The target was the signal recognition particle 19 kDa protein from Pyrococcus abyssi.

Target sequence: MSKFVIWTSELDSRLSKKYGRVVPRNLAVERPSIEEIEEAAKSLGFKVLQVEREKLNPKLSGIDEDLRTYGRIIIESPYGKAKTLKIIAQKIRELRRRR

Starting nanobody (VHH), numbered sequentially along the chain: QVQLVETGGGLVQPGGSLRLSCTASGFTFSTYPMRWVRQAPGKGLEWLSGIGPFSGDTTYADSVKGRFTISRDNAKNTLYLQMNSLQPDDTAVYFCAAGEPDIDDSGRLVVVLIYWGQGTQVTVSS

Predicted complex (target, then binder):
């Protein structure tokens, strides 16, 4: 089990990698909320250790207000961070299709 | 060491019911998506039902929807399949399996089955 931080910006298709996106754009999600990430992680069986809704990724300092996205979550996953982010992103897409 | 052990198979008359159990050990049961799969004589594997981690969503193949009910008891590390209205075509070896999430070539979230039980025989015959 690995423990790591996930920022909303790391899954956000609106952001370049310079501004913190980690998931490839074609697998990323537009404007993911911290609540969506938390729901997806729990649904996938990942343990959520902490949710910090008001934190801003320092890489977003100075970005236009329209592109600011807040929140980070600390989770445990049996996978590396990159795979975990991709799986969470696809689960968010799945959950959005149900709504 | 990971182990999945199915019990509850047997001989039953058409229209009857059986409840299968699958007891898991060697991994954190509650965090794994679980599946029931069967293999009829001379046929390939047929997916029947799935349940997500924790109290997760259930899914069913059309062939068993309404007759079979999947459930899990995470405190007992046990997966269940309640089978009602059994017919001769339900005769098969029934397998319990545990999966992991993955992304397929088209970017879709899938469950890849990685741990399998030995199976339990269900025979529906008059």
């Amino acid at each position: 089990m690995s423990k790591f931080v996930i920022w909303t910006s790391e899954l956000d298709s609106r952001l370049s990698k310079k501004y913190g996106r980690v998931v490839p754009r074609n697998l990323a999600v537009e404007r993911p909320s911290i609540e969506e990430i938390e729901e997806a992680a729990k649904s996938l069986g990942f343990k959520v250790l902490q949710v910090e809704r008001e934190k801003l990724n320092p890489k977003l300092s100075g970005i236009d207000e329209d592109l600011r996205t807040y929140g980070r979550i600390i989770i445990e996953s049996p996978y590396g961070k990159a795979k975990t982010l991709k799986i969470i992103a696809q689960k968010i897409r799945e959950l959005r299709r149900r709504r | 060491q990971v182990q999945l052990v199915e019990t509850g198979g047997g001989l039953v008359q058409p229209g009857g019911s059986l409840r299968l159990s699958c007891t898991a050990s060697g991994f954190t049961f509650s965090t794994y998506p679980m599946r029931w799969v069967r293999q009829a004589p001379g046929k390939g594997l047929e997916w029947l039902s799935g349940i997500g981690p924790f109290s997760g969503d259930t899914t069913y193949a059309d062939s068993v929807k309404g007759r079979f009910t999947i459930s899990r008891d995470n405190a007992k590390n046990t997966l269940y399949l309640q089978m009602n209205s059994l017919q001769p075509d339900d005769t098969a070896v029934y397998f319990c399996a545990a999966g992991e999430p993955d992304i397929d070539d088209s970017g879709r979230l899938v469950v890849v089955l990685i741990y399998w039980g030995q199976g339990t025989q269900v025979t529906v015959s008059s």

All structures described here, and all gains, losses and unchanged outcomes, were computed rather than measured.

## Variant 1: T31I and D102E

Combining T31I in the binder's CDR1 with D102E in CDR3 was predicted to be harmless, with no clear benefit. T31 had only grazed target L44 and G45, whereas I31 packed against target P78. The longer E102 turned a faint contact with target K83 into a salt bridge, and that lysine also paired with binder E100 and hydrogen-bonded to the P101 backbone. However, binder F54 lost its packing on target G45, and binder R108 approached the like-charged target R97, which may have offset the gains. The starting design remained the baseline.

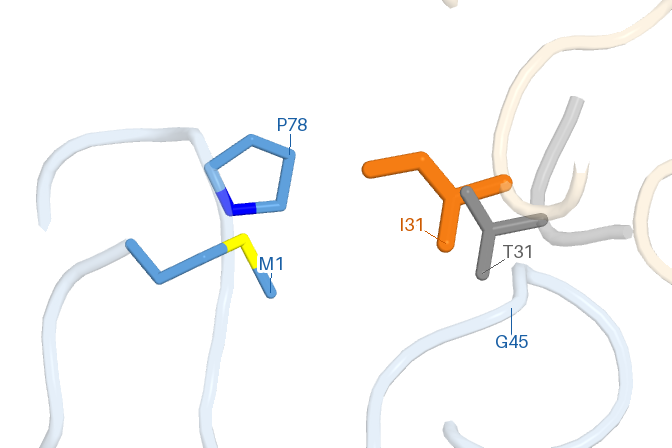
The T31I replacement, with the old side chain in gray, the new one in orange and target M1, G45 and P78 in blue. Each close-up shows one of several predicted models, with close polar atoms joined by dashes; some don't hold up in repeat predictions, and the text doesn't count them.

## Variant 2: T31I and P101L

Pairing T31I with P101L in CDR3 was predicted to be slightly helpful. I31 again met target P78. L101 kept the proline's packing on target Y79 and I87 and added backbone hydrogen bonds to Y79 and K83, although binder P53 loosened from target L44. Replacing proline frees a backbone amide and relaxes the loop's geometry, which may have improved the fit, but neither replacement was tested alone. Both entered the baseline.

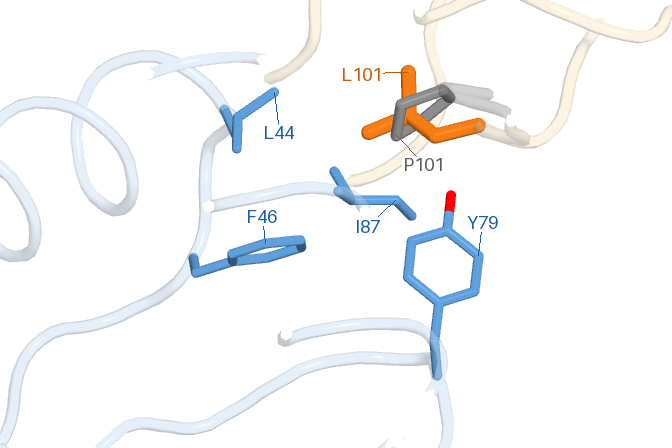
P101L among target L44, F46, Y79 and I87.

## Variant 3: P33I

The prediction for P33I in CDR1 was neutral. The proline had no stable contact with the target, and isoleucine merely brushed target Y79, while binder F54 shifted from target G45 to M1. Position 33 seemed too peripheral for the added hydrophobic surface to matter, and proline was retained.

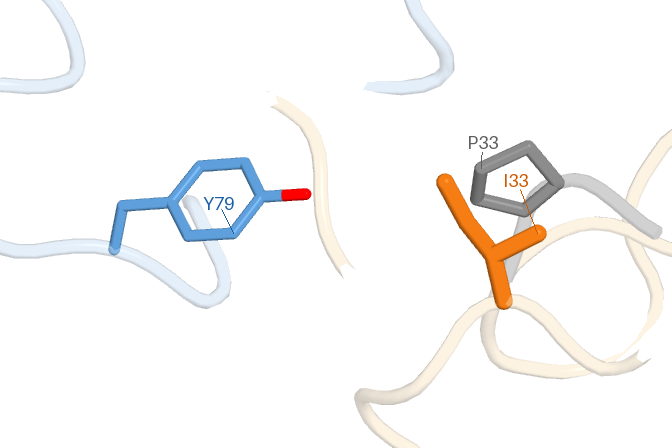
P33I beside target Y79.

## Variant 4: E100F

E100F in CDR3 was predicted to help slightly and was carried forward. Both side chains rested on target Y79, so the contacts alone did not explain the gain. One possibility was that an uncharged residue cost less to shield from water beside the tyrosine ring than a carboxylate did.

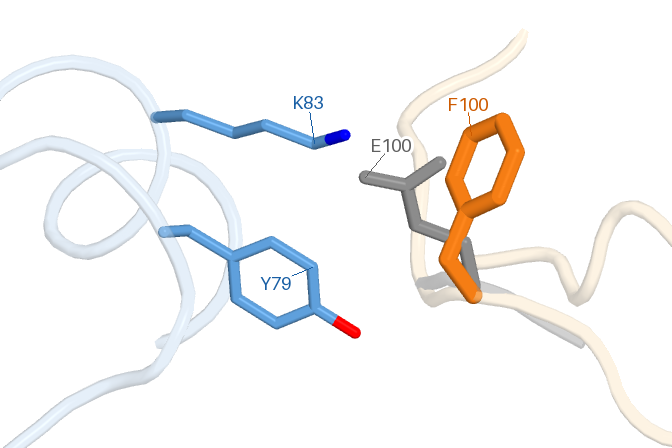
E100F with target Y79 and K83.

## Variant 5: F100M

At the same position, F100M was predicted to be harmless. Methionine lay against target Y79 as phenylalanine had, suggesting that the preceding gain did not require an aromatic ring. With no advantage to the change, the baseline kept F100.

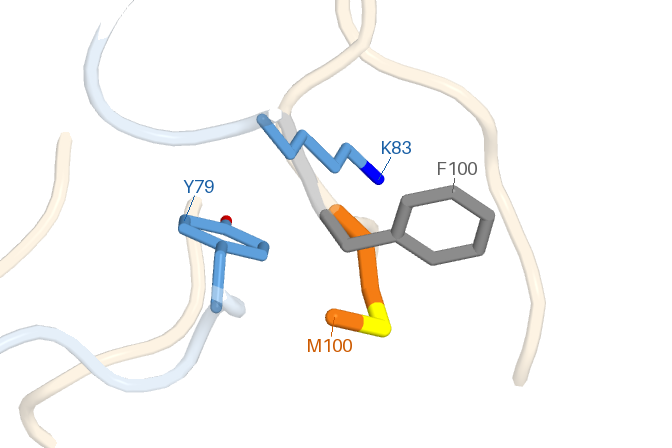
F100M near target Y79 and K83.

## Variant 6: G107L and L109D

Together, the CDR3 replacements G107L and L109D were predicted to be severely harmful. In the baseline, G107 skimmed target L27 and Q90, and L109 packed on target I87. The variant could not be placed reliably on the target, so its contacts could not be interpreted. Aspartate would be a poor partner for hydrophobic I87, and leucine in place of glycine could have strained or crowded the loop, but these effects were not separable. Both replacements were discarded.

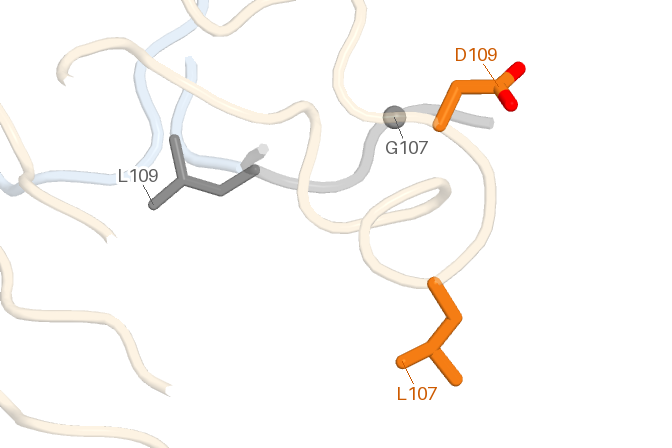
G107L and L109D, with the old binder overlaid on the new pose and no target residue near enough to draw.

## Variant 7: D102S

A slightly helpful effect was predicted for D102S in CDR3. The aspartate had packed against target K83 and formed a salt bridge with it, whereas serine hardly reached it. Binder F100 also eased away from target Y79. These losses did not account for the improvement, though they suggested that this salt bridge was dispensable. S102 joined the baseline.

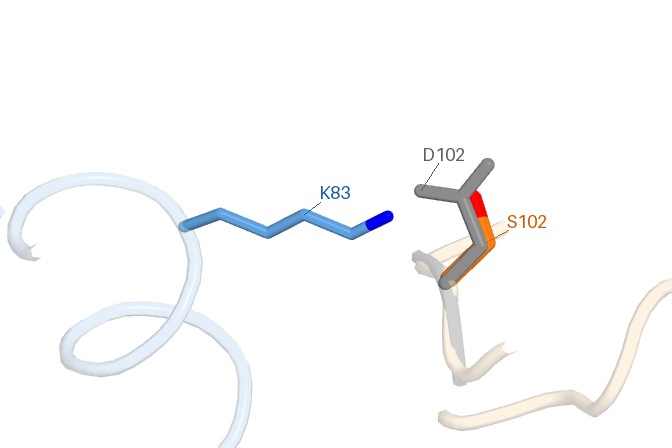
D102S next to target K83.

## Variant 8: P53F and F100E

P53F in CDR2, combined with the reversion F100E, was predicted to be neutral overall. Where P53 had lightly touched target L44 and G45, F53 spread across G45, F46, P78 and Y79. E100 packed on target Y79 and formed a salt bridge with K83, both marginal contacts for F100. Elsewhere, binder D57 paired with target K91, while binder L101 and I103 lost packing on target F46 and I87, respectively. Gains and losses may have cancelled, and the baseline was unchanged.

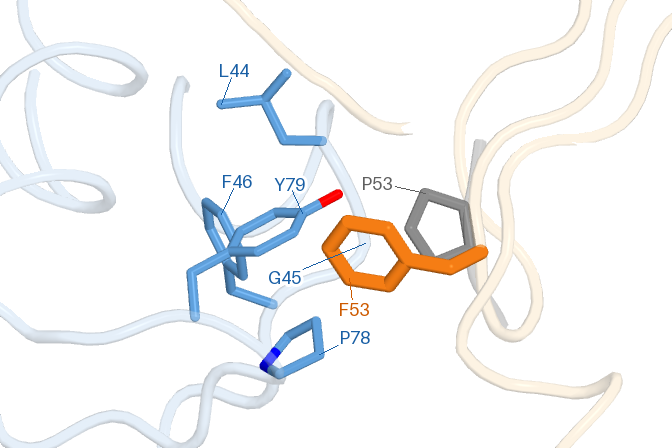
P53F with target L44, G45, F46, P78 and Y79.

## Variant 9: I103Y

I103Y in CDR3 was predicted to be harmful. The isoleucine had nestled against K86, I87 and Q90 on a target helix. With tyrosine, the binder adopted a different pose, in which Y103 packed on target M1 and K47 and hydrogen-bonded to E76. The larger ring with its polar tip probably did not fit the original helical site, and I103 was kept.

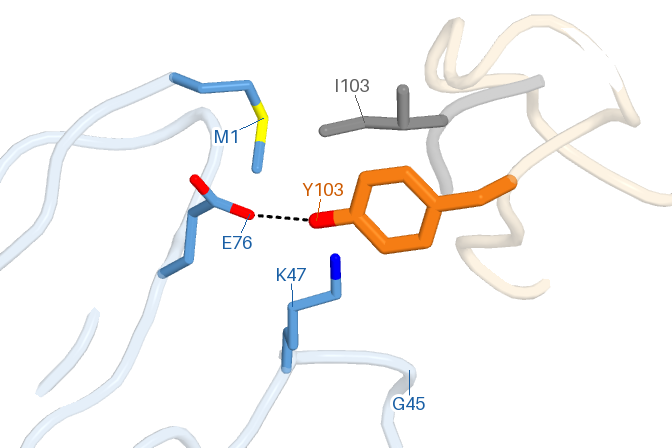
I103Y with target M1, G45, K47 and E76, the old binder superimposed on the new pose.

## Variant 10: F100K

Introducing a positive charge through F100K was predicted to be harmless. F100 had only grazed target Y79 and K83, and lysine likewise grazed Y79. Binder D57 gained a salt bridge with target K91, while binder L101 lost its packing on target F46. Position 100 appeared tolerant, consistent with its light contact in this baseline, and phenylalanine stayed.

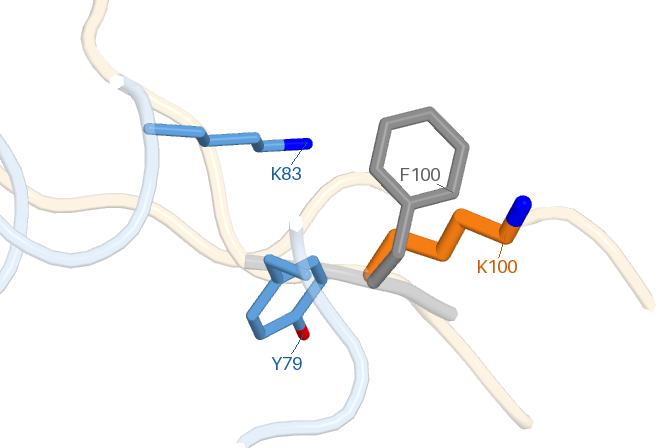
F100K alongside target Y79 and K83.

## Variant 11: P53F

On its own, P53F was predicted to be slightly helpful and was adopted. The ring replaced proline's glancing contacts with packing across target L44, G45, F46, P78 and Y79, although binder L101 gave up its contact with F46. A broad aromatic face plausibly suited this largely nonpolar patch. Comparison with variant 8 suggested that glutamate at binder position 100 had masked the benefit, in agreement with variant 4.

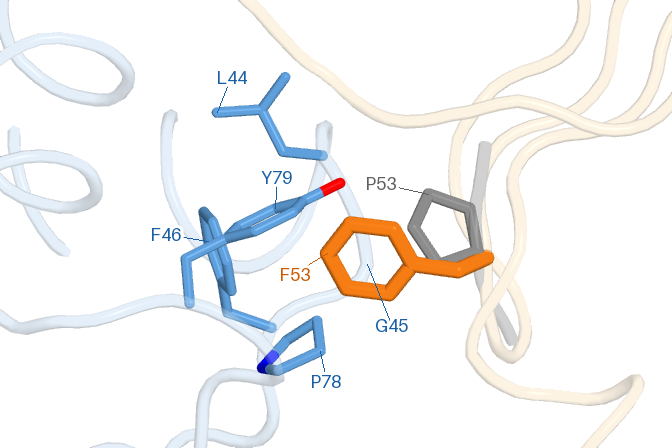
P53F amid target L44, G45, F46, P78 and Y79.

## Variant 12: F54K

The neighbouring CDR2 replacement, F54K, was predicted to be very harmful. F54 had packed against target M1 and K47, but lysine made only a faint contact with target G45. Binder D57 also lost its hydrogen bonds and packing with target S43, and new packing of binder L109 on target Q90 did not compensate. Losing the ring, perhaps together with repulsion from target K47, appeared to loosen this stretch of CDR2. The baseline retained F54.

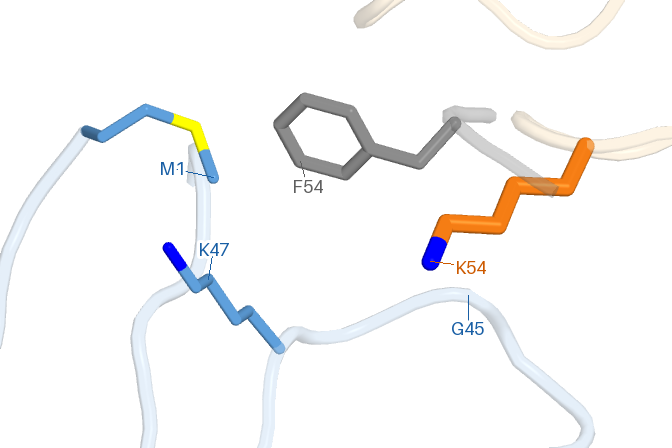
F54K near target M1, G45 and K47.

## Variant 13: I31W

Enlarging a CDR1 side chain through I31W was predicted to be neither helpful nor harmful. Tryptophan packed on target M1 instead of P78. Binder F54 lost its own contact with M1 and binder F53 left target Y79, while binder L109 gained target Q90. The extra bulk seemed mainly to redistribute the packing, and I31 remained.

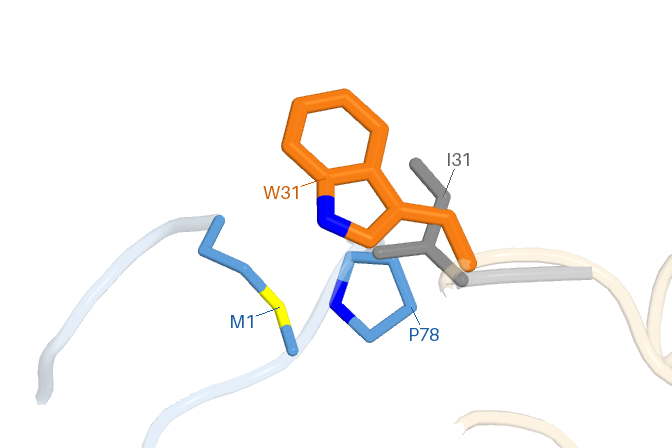
I31W with target M1 and P78.

## Variant 14: D57E

D57E in CDR2 was predicted to be slightly helpful. Glutamate preserved the aspartate's packing and hydrogen bonding with target S43, including the bond between their backbones, and added salt bridges with target K91 and R98. Its extra methylene probably let the carboxylate reach these basic residues while the backbone stayed in place, outweighing its proximity to the acidic target E94. The replacement was kept.

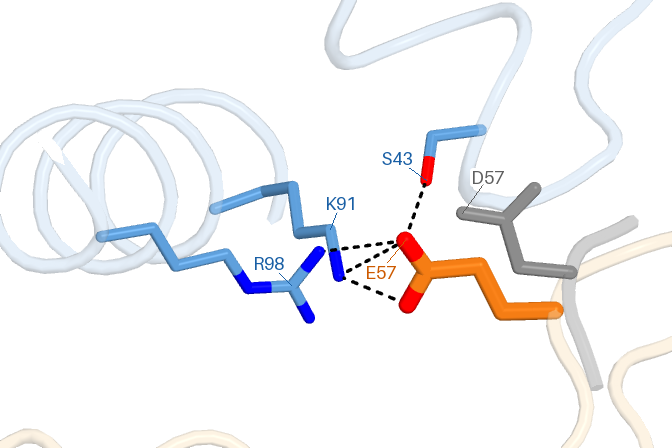
D57E with target S43, K91 and R98.

## The final design and the target's preferences

Variant 14 was the best design overall, carrying T31I, P53F, D57E, E100F, P101L and D102S. Although each accepted step was slight, together they amounted to a large predicted improvement over the start, with a confidently modelled interface.

Final sequence: QVQLVETGGGLVQPGGSLRLSCTASGFTFSIYPMRWVRQAPGKGLEWLSGIGFFSGETTYADSVKGRFTISRDNAKNTLYLQMNSLQPDDTAVYFCAAGFLSIDDSGRLVVVLIYWGQGTQVTVSS

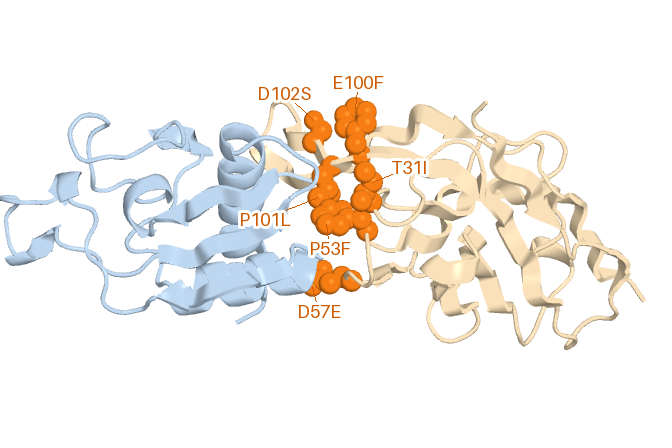
The final complex, with the target in pale blue, the binder in pale orange and side chains that differ from the start as orange spheres.

The predictions favoured a largely hydrophobic binding surface supported by a well-placed acid. In CDR2, this meant aromatic rings at position 53, over target L44 to F46, P78 and Y79, and at position 54, against target M1 and K47, with glutamate at 57 linking target S43, K91 and R98. In CDR3, aliphatic L101, I103 and L109 gathered around target I87, with L101 also making backbone hydrogen bonds. Binder positions 31, 33 and 100 were more permissive, although glutamate at 100 and aspartate at 102 were slightly less favourable than phenylalanine and serine, even though each acid could pair with target K83. The predictions argued against lysine at binder position 54, a bulky tyrosine at 103, and the combination of leucine at 107 with aspartate at 109.